Biochemist: The residue that catches my eye is an aspartate on a target helix, sitting in a site rich in lysines. The target is an HMA domain-containing protein from Bacteroidota, and the binder is an antibody Fv.

Target: MQKIYFTVMIKVILYSWNEGLKKVSLTKLQIDLLGKSLKESKSNVDLLLEGNKVIFEVENPDLAKVFLHEADKLGVNCKMFVE

Starting design: VH: EVQLVQSGAEVKEPGSSVKVSCKASGGTFSSDNISWVRQAPGQGLEWMGVIILLVGKPNYAQKFQGRVTITADESTTTVYMELSSLRSDDTALYYCAREHWRDGDDDDDGWFFDPWGQGTLVTVSS VL: AIRMTQSPSSLSASVGDRVTITCRASQSIDNFLNWYQQKPGKAPKVLIYGASSLQSGVPSRFSGSGSGTDFTLTISRLQPEDFATYYCQQYVDRFPSFGGGTKVEIK

This is the structural model for those sequences.
């Protein structure tokens, strides 16, 4: 009998930003919590600033909650979904 | 101003372990990243690992994976580095250092180690 | 891990000389490179961040250049207080690494 695995993926969506966004701190947050490279992390910040949504898939729900909370403090409008 | 103060020099026998402390003062501890960098006599700088205090998660250089443990005690604002199975080539000056991130308006951003602790000499004798 | 190769390992120069130290990365690190100065008995001190940005309080005779894999630190007019060891360090990912160092000796 074939085992069926359900992988729970948390989507964290950065959809806009407020005046005073801490760009360098948002770069750091991606590296520290999501394991992204500096290059990818800066590129994501640039995409956000250009008006694009940035989507992360996170397997650890506690990590996703911390990321969401810290990104909000940095001036990012963000939310999370469970798939 | 953040300051990092390390524990004193140690002399250890081969095969034992050493645990060096790094006490942070004058800043926000829970949002810092603290790295450990060692320097053998007459040699260069060698990054060993970091602890990401926001989530209490360490990240180690491959060379030290399995021998190094970096931990933190938030109540005393102290980070610890423990190196096990010591051998003579572990004789070095061990620094803790905080990651400094420049959050500038003109894309004059940067990431570097600042400040550093004073260093802790660990001597592994035969 | 990204390997950083620094050259020369040591050099001797006279006061007033132009000194150039090189650093090569095993893969592209864009401009995510720092230069540190370390004097005997002291912790390292950052001189240059982001390959070319001068840290506050660092004399203008220090400059950095390069991107990708090849980087240089230049001291345009070497001074007696510049006797030190210099290290490059990459930070393109969460595994920073240092070059082997360049010891600068004043004749």
């Amino acid at each position: 009998m074939q085992k069926i695995y359900f992988t729970v993926m948390i989507k964290v969506i950065l959809y806009s930003w407020n005046e005073g966004l801490k760009k360098v701190s948002l770069t750091k947050l991606q590296i520290d919590l999501l394991g992204k490279s500096l290059k990818e992390s800066k590129s994501n910040v640039d995409l956000l600033l250009e008006g694009n949504k940035v989507i992360f898939e996170v397997e650890n729900p506690d990590l996703a909650k911390v990321f969401l909370h810290e990104a909000d403090k940095l001036g990012v409008n963000c939310k999370m979904f469970v798939e | 101003e953040v300051q990092l103060v390390q524990s004193g020099a140690e002399v250890k026998e081969p095969g034992s372990s050493v645990k060096v402390s790094c006490k942070a003062s004058g800043g926000t501890f829970s949002s810092d990243n603290i790295s450990w960098v060692r320097q053998a006599p007459g040699q260069g700088l060698e990054w060993m690992g970091v602890i990401i205090l926001l989530v209490g998660k360490p990240n180690y250089a491959q060379k030290f994976q399995g021998r190094v443990t970096i931990t933190a005690d938030e109540s005393t604002t102290t980070v610890y580095m423990e190196l096990s199975s010591l051998r003579s080539d572990d004789t070095a000056l061990y620094y803790c250092a905080r990651e400094h991130w420049r959050d500038g308006d003109d894309d004059d951003d940067g990431w570097f180690f600042d400040p550093w602790g004073q260093g802790t000499l660990v001597t592994v004798s035969s | 891990a990204i390997r950083m190769t620094q050259s020369p390992s040591s050099l001797s120069a006279s006061v007033g000389d132009r000194v150039t130290i090189t650093c090569r990365a095993s893969q592209s690190i864009d401009n995510f490179l720092n230069w540190y100065q370390q004097k005997p008995g002291k912790a390292p001190k950052v001189l240059i961040y982001g390959a070319s940005s001068l840290q506050s309080g660092v004399p203008s005779r220090f400059s950095g250049s390069g991107s990708g894999t090849d980087f240089t630190l230049t001291i345009s007019r070497l001074q007696p207080e510049d006797f030190a060891t210099y290290y490059c360090q990459q930070y393109v990912d969460r595994f920073p690494s240092f070059g082997g160092g360049t010891k600068v000796e004043i004749k």

Structural biologist: That is Asp32, numbering sequentially along each chain rather than by an antibody scheme. The heavy-chain loops gather around it, while the light chain mainly covers target Leu38 and Lys39. Every structure and outcome here is a prediction, with no experiment behind it.

Biochemist: What happens in the first step, light-chain R94K?

Structural biologist: Arg94 in CDR-L3 rests against target Gly35. The mutation is computed to be unfavorable. The variant has no reliable placement on the target, so I can only infer that positive charge alone cannot replace arginine.

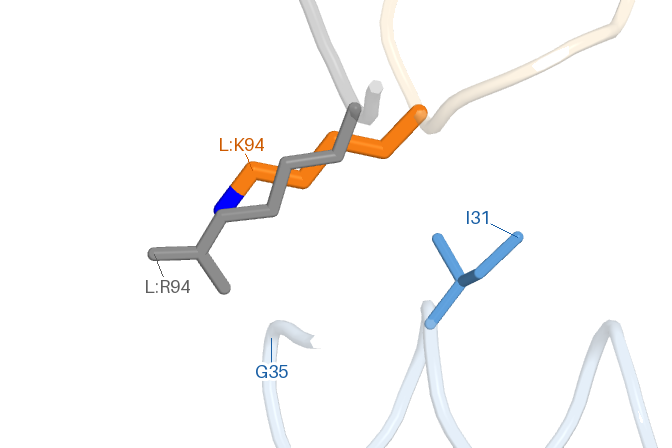
Light-chain R94K near target Ile31 and Gly35, with the old side chain gray, the new one orange and target residues blue. Throughout, dashed lines are the polar contacts of just the one model drawn; the text goes by what most predictions agree on, which may be fewer bonds.

Biochemist: And heavy-chain I52W?

Structural biologist: Ile52 in CDR-H2 lies against target Asp32. Tryptophan is strongly disfavored by the calculation, so the starting sequence remains the working design. No convincing complex emerges, perhaps because the indole is too bulky here.

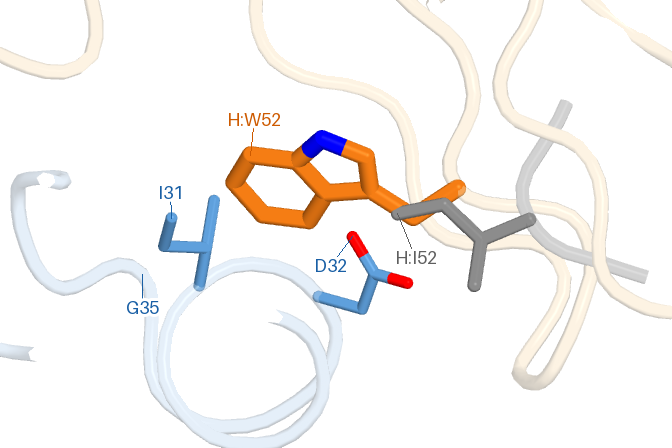
Heavy-chain I52W with target Ile31, Asp32 and Gly35.

Biochemist: What about heavy-chain D109A?

Structural biologist: Asp109 in CDR-H3 forms a salt bridge with target Lys42. Alanine is computed to be highly favorable and enters the working design. It packs against target Val24 and Lys42, while light-chain Arg94 leaves Gly35 to touch target Ile31 and pair with Asp32. Heavy-chain Trp101 and Asp103 lose their packing on target Ile31 and Val24, respectively. A small nonpolar group probably suits the valine and the lysine's hydrocarbon stem better than a carboxylate, and the new salt bridge may contribute too.

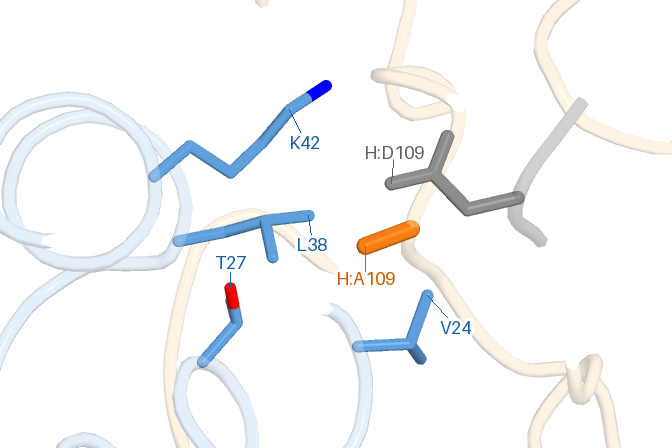
Heavy-chain D109A among target Val24, Thr27, Leu38 and Lys42.

Biochemist: How does heavy-chain V55I fare?

Structural biologist: Val55 in CDR-H2 touches target Leu33. The calculation finds little difference, so valine stays. Isoleucine meets the same leucine, and its extra carbon finds no new partner.

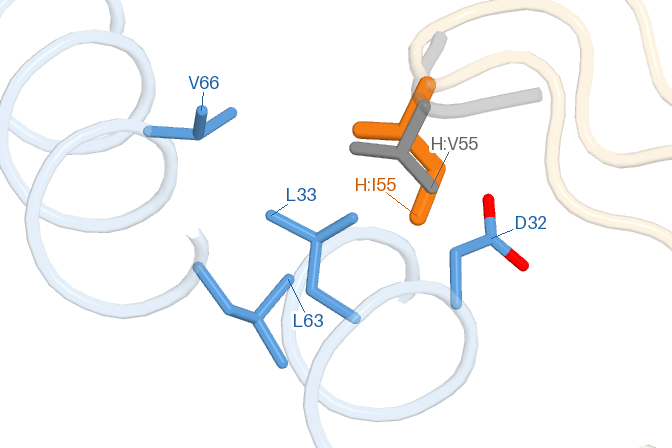
Heavy-chain V55I with target Asp32, Leu33, Leu63 and Val66.

Biochemist: What does heavy-chain W101E do?

Structural biologist: Trp101 in CDR-H3 leans on target Lys28. This mutation is disfavored by the calculation. Glutamate keeps that contact and hydrogen-bonds to target Ser25. Heavy-chain Glu99 also gains a salt bridge to Lys28, and heavy-chain Trp111 reaches target Lys28 and Ile31. These additions apparently fail to repay the loss of a broad aromatic surface.

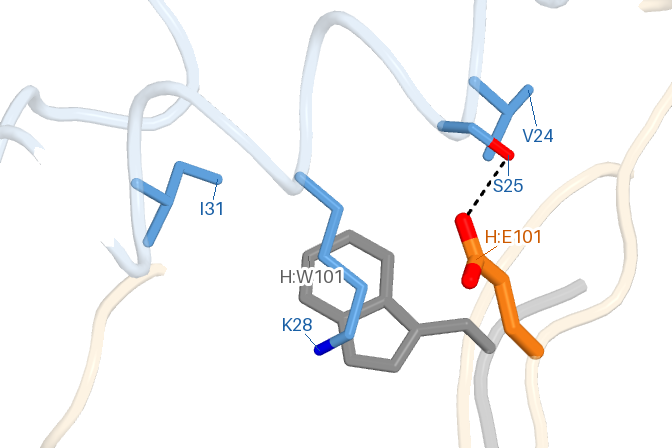
Heavy-chain W101E beside target Val24, Ser25, Lys28 and Ile31.

Biochemist: And heavy-chain D105E, along the same loop?

Structural biologist: Asp105 has no persistent contact with the target. The step is computed to be about neutral and is not kept. Glutamate, although longer, finds no lasting partner either.

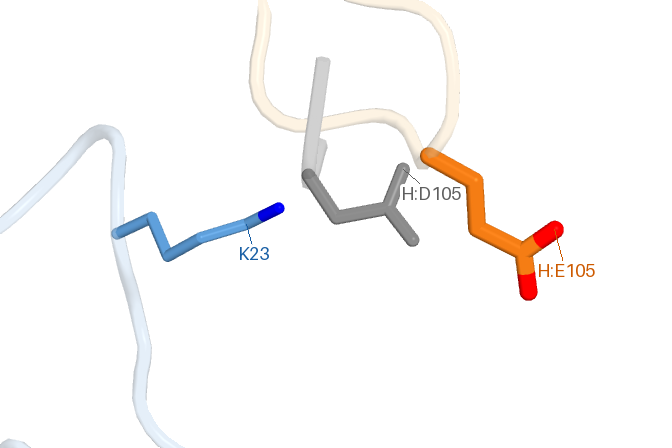
Heavy-chain D105E with target Lys23.

Biochemist: What comes of heavy-chain N33Y?

Structural biologist: Asn33 in CDR-H1 hydrogen-bonds to target Asp32. Tyrosine is computed to be very unfavorable. The binding arrangement becomes uncertain, and a plausible reason is that the long ring cannot put a donor where the short amide does.

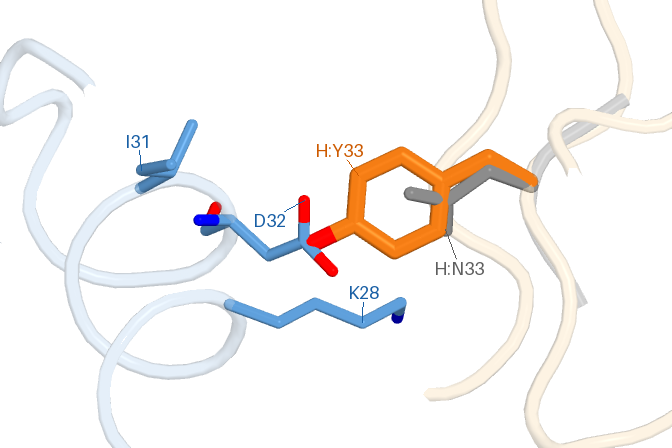
Heavy-chain N33Y, laid onto the earlier design's pose, with target Lys28, Ile31 and Asp32.

Biochemist: How about heavy-chain N33H instead?

Structural biologist: It replaces the same asparagine donor to target Asp32. The calculation strongly disfavors it too, and Asn33 stays. Again there is no dependable pose. Histidine and tyrosine can both donate hydrogen bonds, which suggests that size and geometry matter here.

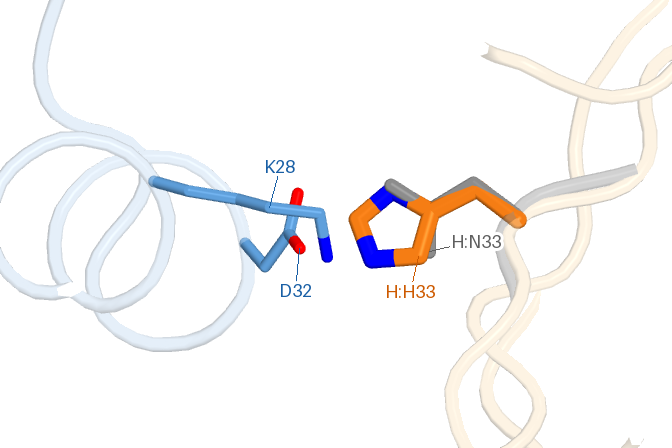
Heavy-chain N33H, laid onto the earlier design's pose, with target Lys28 and Asp32.

Biochemist: What happens with heavy-chain L54R?

Structural biologist: Leu54 in CDR-H2 sits against target Glu70. Arginine is heavily disfavored by the calculation. It makes a salt bridge with Glu70, but the antibody shifts. Heavy-chain Val55 loses target Leu33, heavy-chain Ala109 loses target Lys42, and light-chain Tyr91 loses target Leu38, although light-chain Arg94 regains target Gly35. The charge pair seems to come at the expense of packing across both chains.

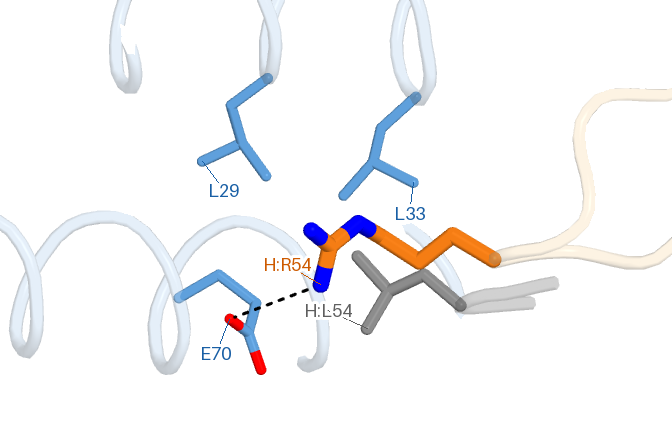
Heavy-chain L54R near target Leu29, Leu33 and Glu70.

Biochemist: And light-chain D30K?

Structural biologist: Asp30 in CDR-L1 makes a salt bridge with target Lys39. The reversal is computed to be unfavorable. The new lysine still touches Lys39, and heavy-chain Ser31 gains a backbone hydrogen bond to target Lys28. Trading an attractive pair for neighboring positive charges is the likely cost.

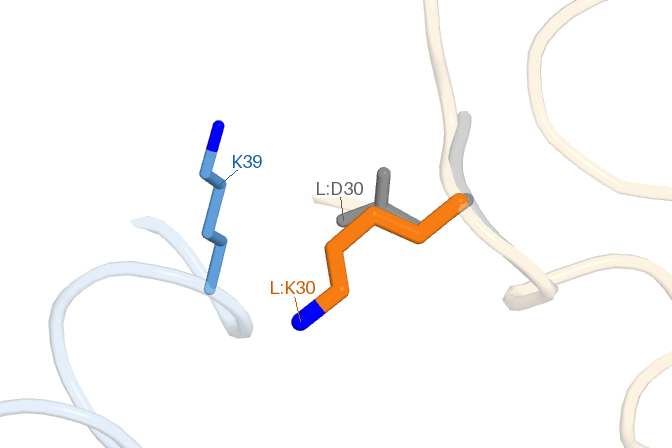
Light-chain D30K beside target Lys39.

Biochemist: What does light-chain V92T do?

Structural biologist: Val92 in CDR-L3 shares a backbone-to-backbone hydrogen bond with target Leu38. Threonine is favored by the calculation and joins the working design. That bond persists and no new contact appears, so the contacts do not explain the gain.

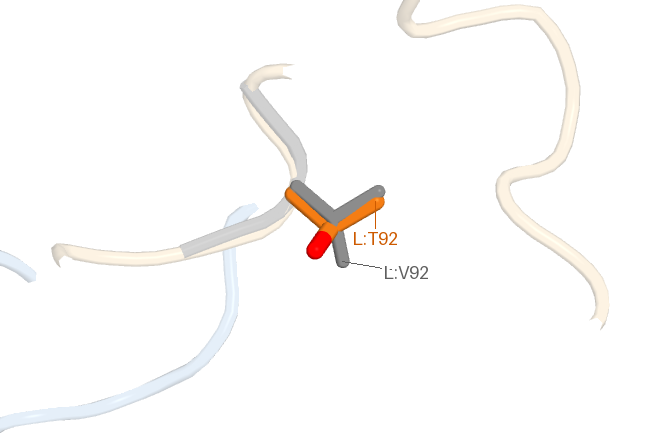
Light-chain V92T, with no target residue close enough to be drawn.

Biochemist: How does heavy-chain D106Y fare?

Structural biologist: Asp106 in CDR-H3 rests on target Lys23. This step is computed to be favorable and is carried forward. Tyrosine packs against target Lys23, Val24, Lys42 and Val45. It hydrogen-bonds to target Asp46 and the Lys42 backbone, while its own backbone also bonds to Lys42. Heavy-chain Trp101 recovers target Ile31, whereas heavy-chain Asp107 loses its backbone bond to Lys42 and Ala109 its packing there. The ring probably fills a largely nonpolar patch, with polar partners at the rim for its hydroxyl.

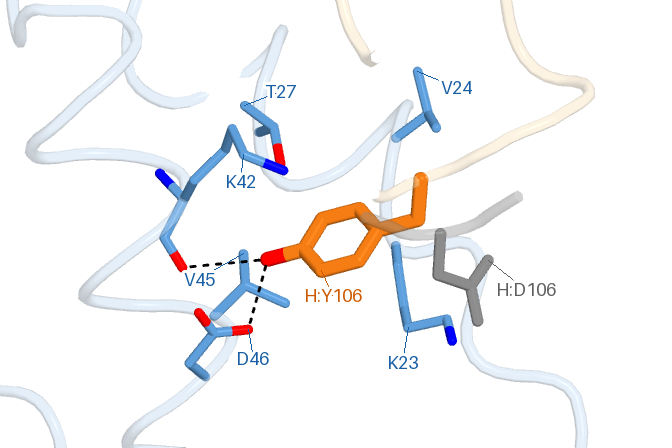
Heavy-chain D106Y among target Lys23, Val24, Thr27, Lys42, Val45 and Asp46.

Biochemist: What does heavy-chain W101E do in this background?

Structural biologist: Trp101 now touches both Lys28 and Ile31 of the target. Here the mutation is computed to be strongly unfavorable. Glutamate keeps only Lys28. Heavy-chain Glu99 pairs with that lysine, heavy-chain Trp111 packs against it, and heavy-chain Leu54 reaches target Val66. The penalty may be larger this time because the tryptophan has more packing to lose.

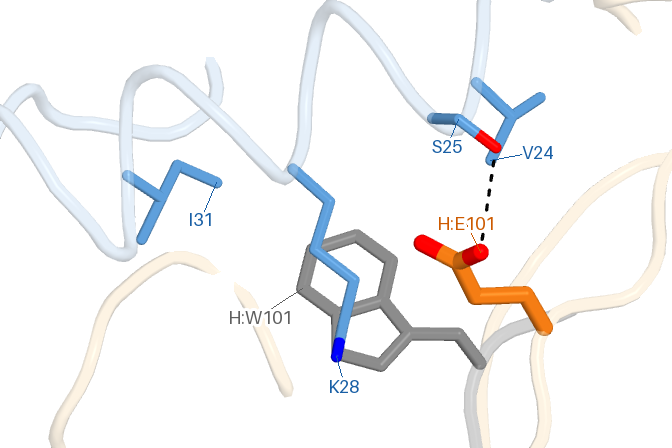
Heavy-chain W101E with target Val24, Ser25, Lys28 and Ile31.

Biochemist: And light-chain D93G?

Structural biologist: Asp93 in CDR-L3 only grazes target Ile31, Lys36 and Ser37. The calculation shows no clear preference, so aspartate stays. Glycine just brushes Ile31, and heavy-chain Asp107 regains its backbone bond to target Lys42. The side chain at position 93 appears to contribute little.

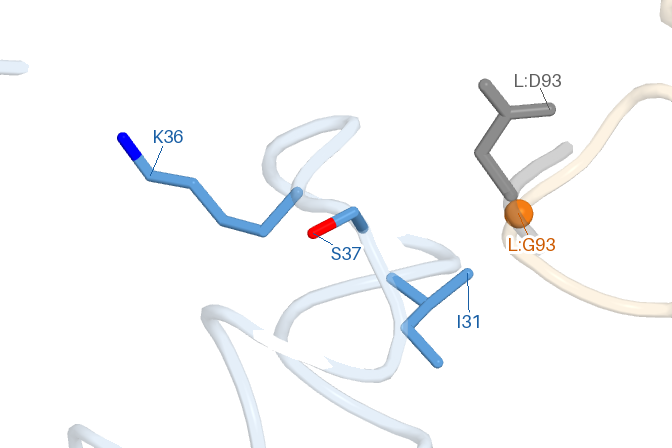
Light-chain D93G near target Ile31, Lys36 and Ser37.

Biochemist: What about heavy-chain D107N?

Structural biologist: In the working design, Asp107 makes only glancing contact with target Lys42. The mutation is computed to be roughly neutral and is left out. Asparagine is just as peripheral, suggesting that this charge matters little.

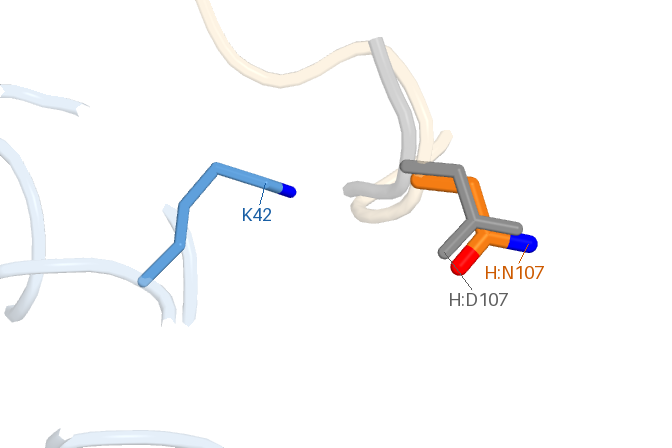
Heavy-chain D107N beside target Lys42.

Biochemist: And heavy-chain D103N?

Structural biologist: Asp103 in CDR-H3 is by now back against target Val24. Asparagine is neither favored nor disfavored, leaving the working design unchanged. It skims target Val24 and Ser25, while heavy-chain Asp107 recovers its backbone bond to target Lys42. These small changes may offset each other.

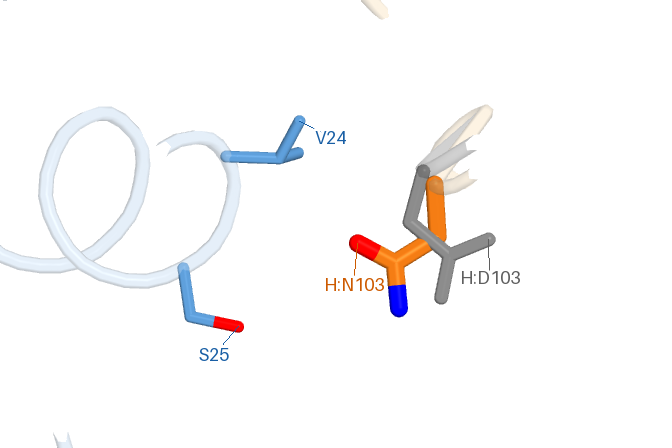
Heavy-chain D103N with target Val24 and Ser25.

Biochemist: Which design comes out best overall?

Structural biologist: The one carrying heavy-chain D109A and D106Y with light-chain V92T. It is computed to be far more favorable than the start, and its interface is predicted with confidence.

Final design: VH: EVQLVQSGAEVKEPGSSVKVSCKASGGTFSSDNISWVRQAPGQGLEWMGVIILLVGKPNYAQKFQGRVTITADESTTTVYMELSSLRSDDTALYYCAREHWRDGDYDDAGWFFDPWGQGTLVTVSS VL: AIRMTQSPSSLSASVGDRVTITCRASQSIDNFLNWYQQKPGKAPKVLIYGASSLQSGVPSRFSGSGSGTDFTLTISRLQPEDFATYYCQQYTDRFPSFGGGTKVEIK

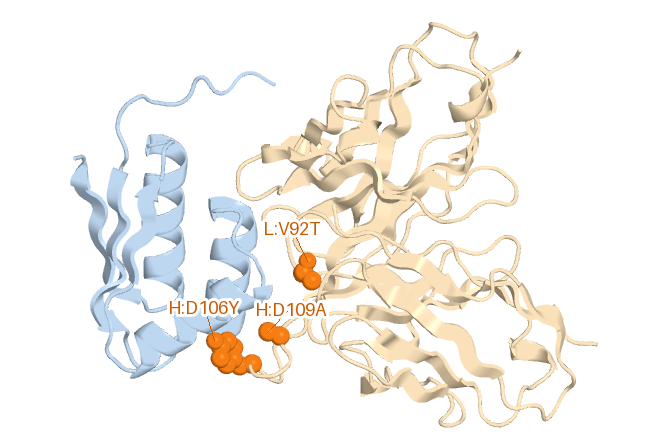
The whole final complex, with the target pale blue, the binder pale orange and side chains that differ from the start as orange spheres.

Biochemist: So what does this target want from a binder?

Structural biologist: Around target Asp32, the predictions favor a compact hydrogen-bond donor at heavy-chain Asn33, aliphatic packing from heavy-chain Ile52 and a salt bridge from light-chain Arg94. Nearby, heavy-chain Leu54 and Val55 supply nonpolar contacts to target Glu70 and Leu33.

Despite the site's lysines, the predictions favor packing over negative charge at three heavy-chain positions: aromatic Trp101 on target Lys28 and Ile31, Tyr106 spanning target Val24, Lys42 and Asp46, and small Ala109 against Val24. An acid is preferred to lysine at light-chain Asp30, opposite target Lys39. Light-chain Phe32 and Tyr91 cover target Leu38, though neither is varied here, and light-chain position 92 holds its backbone, with threonine preferred to valine.

The predictions argue against rings at heavy-chain 33 and 52, arginine at heavy-chain 54, glutamate at heavy-chain 101 and lysine at light-chain 30 or 94. A new salt bridge is best weighed against the packing it displaces.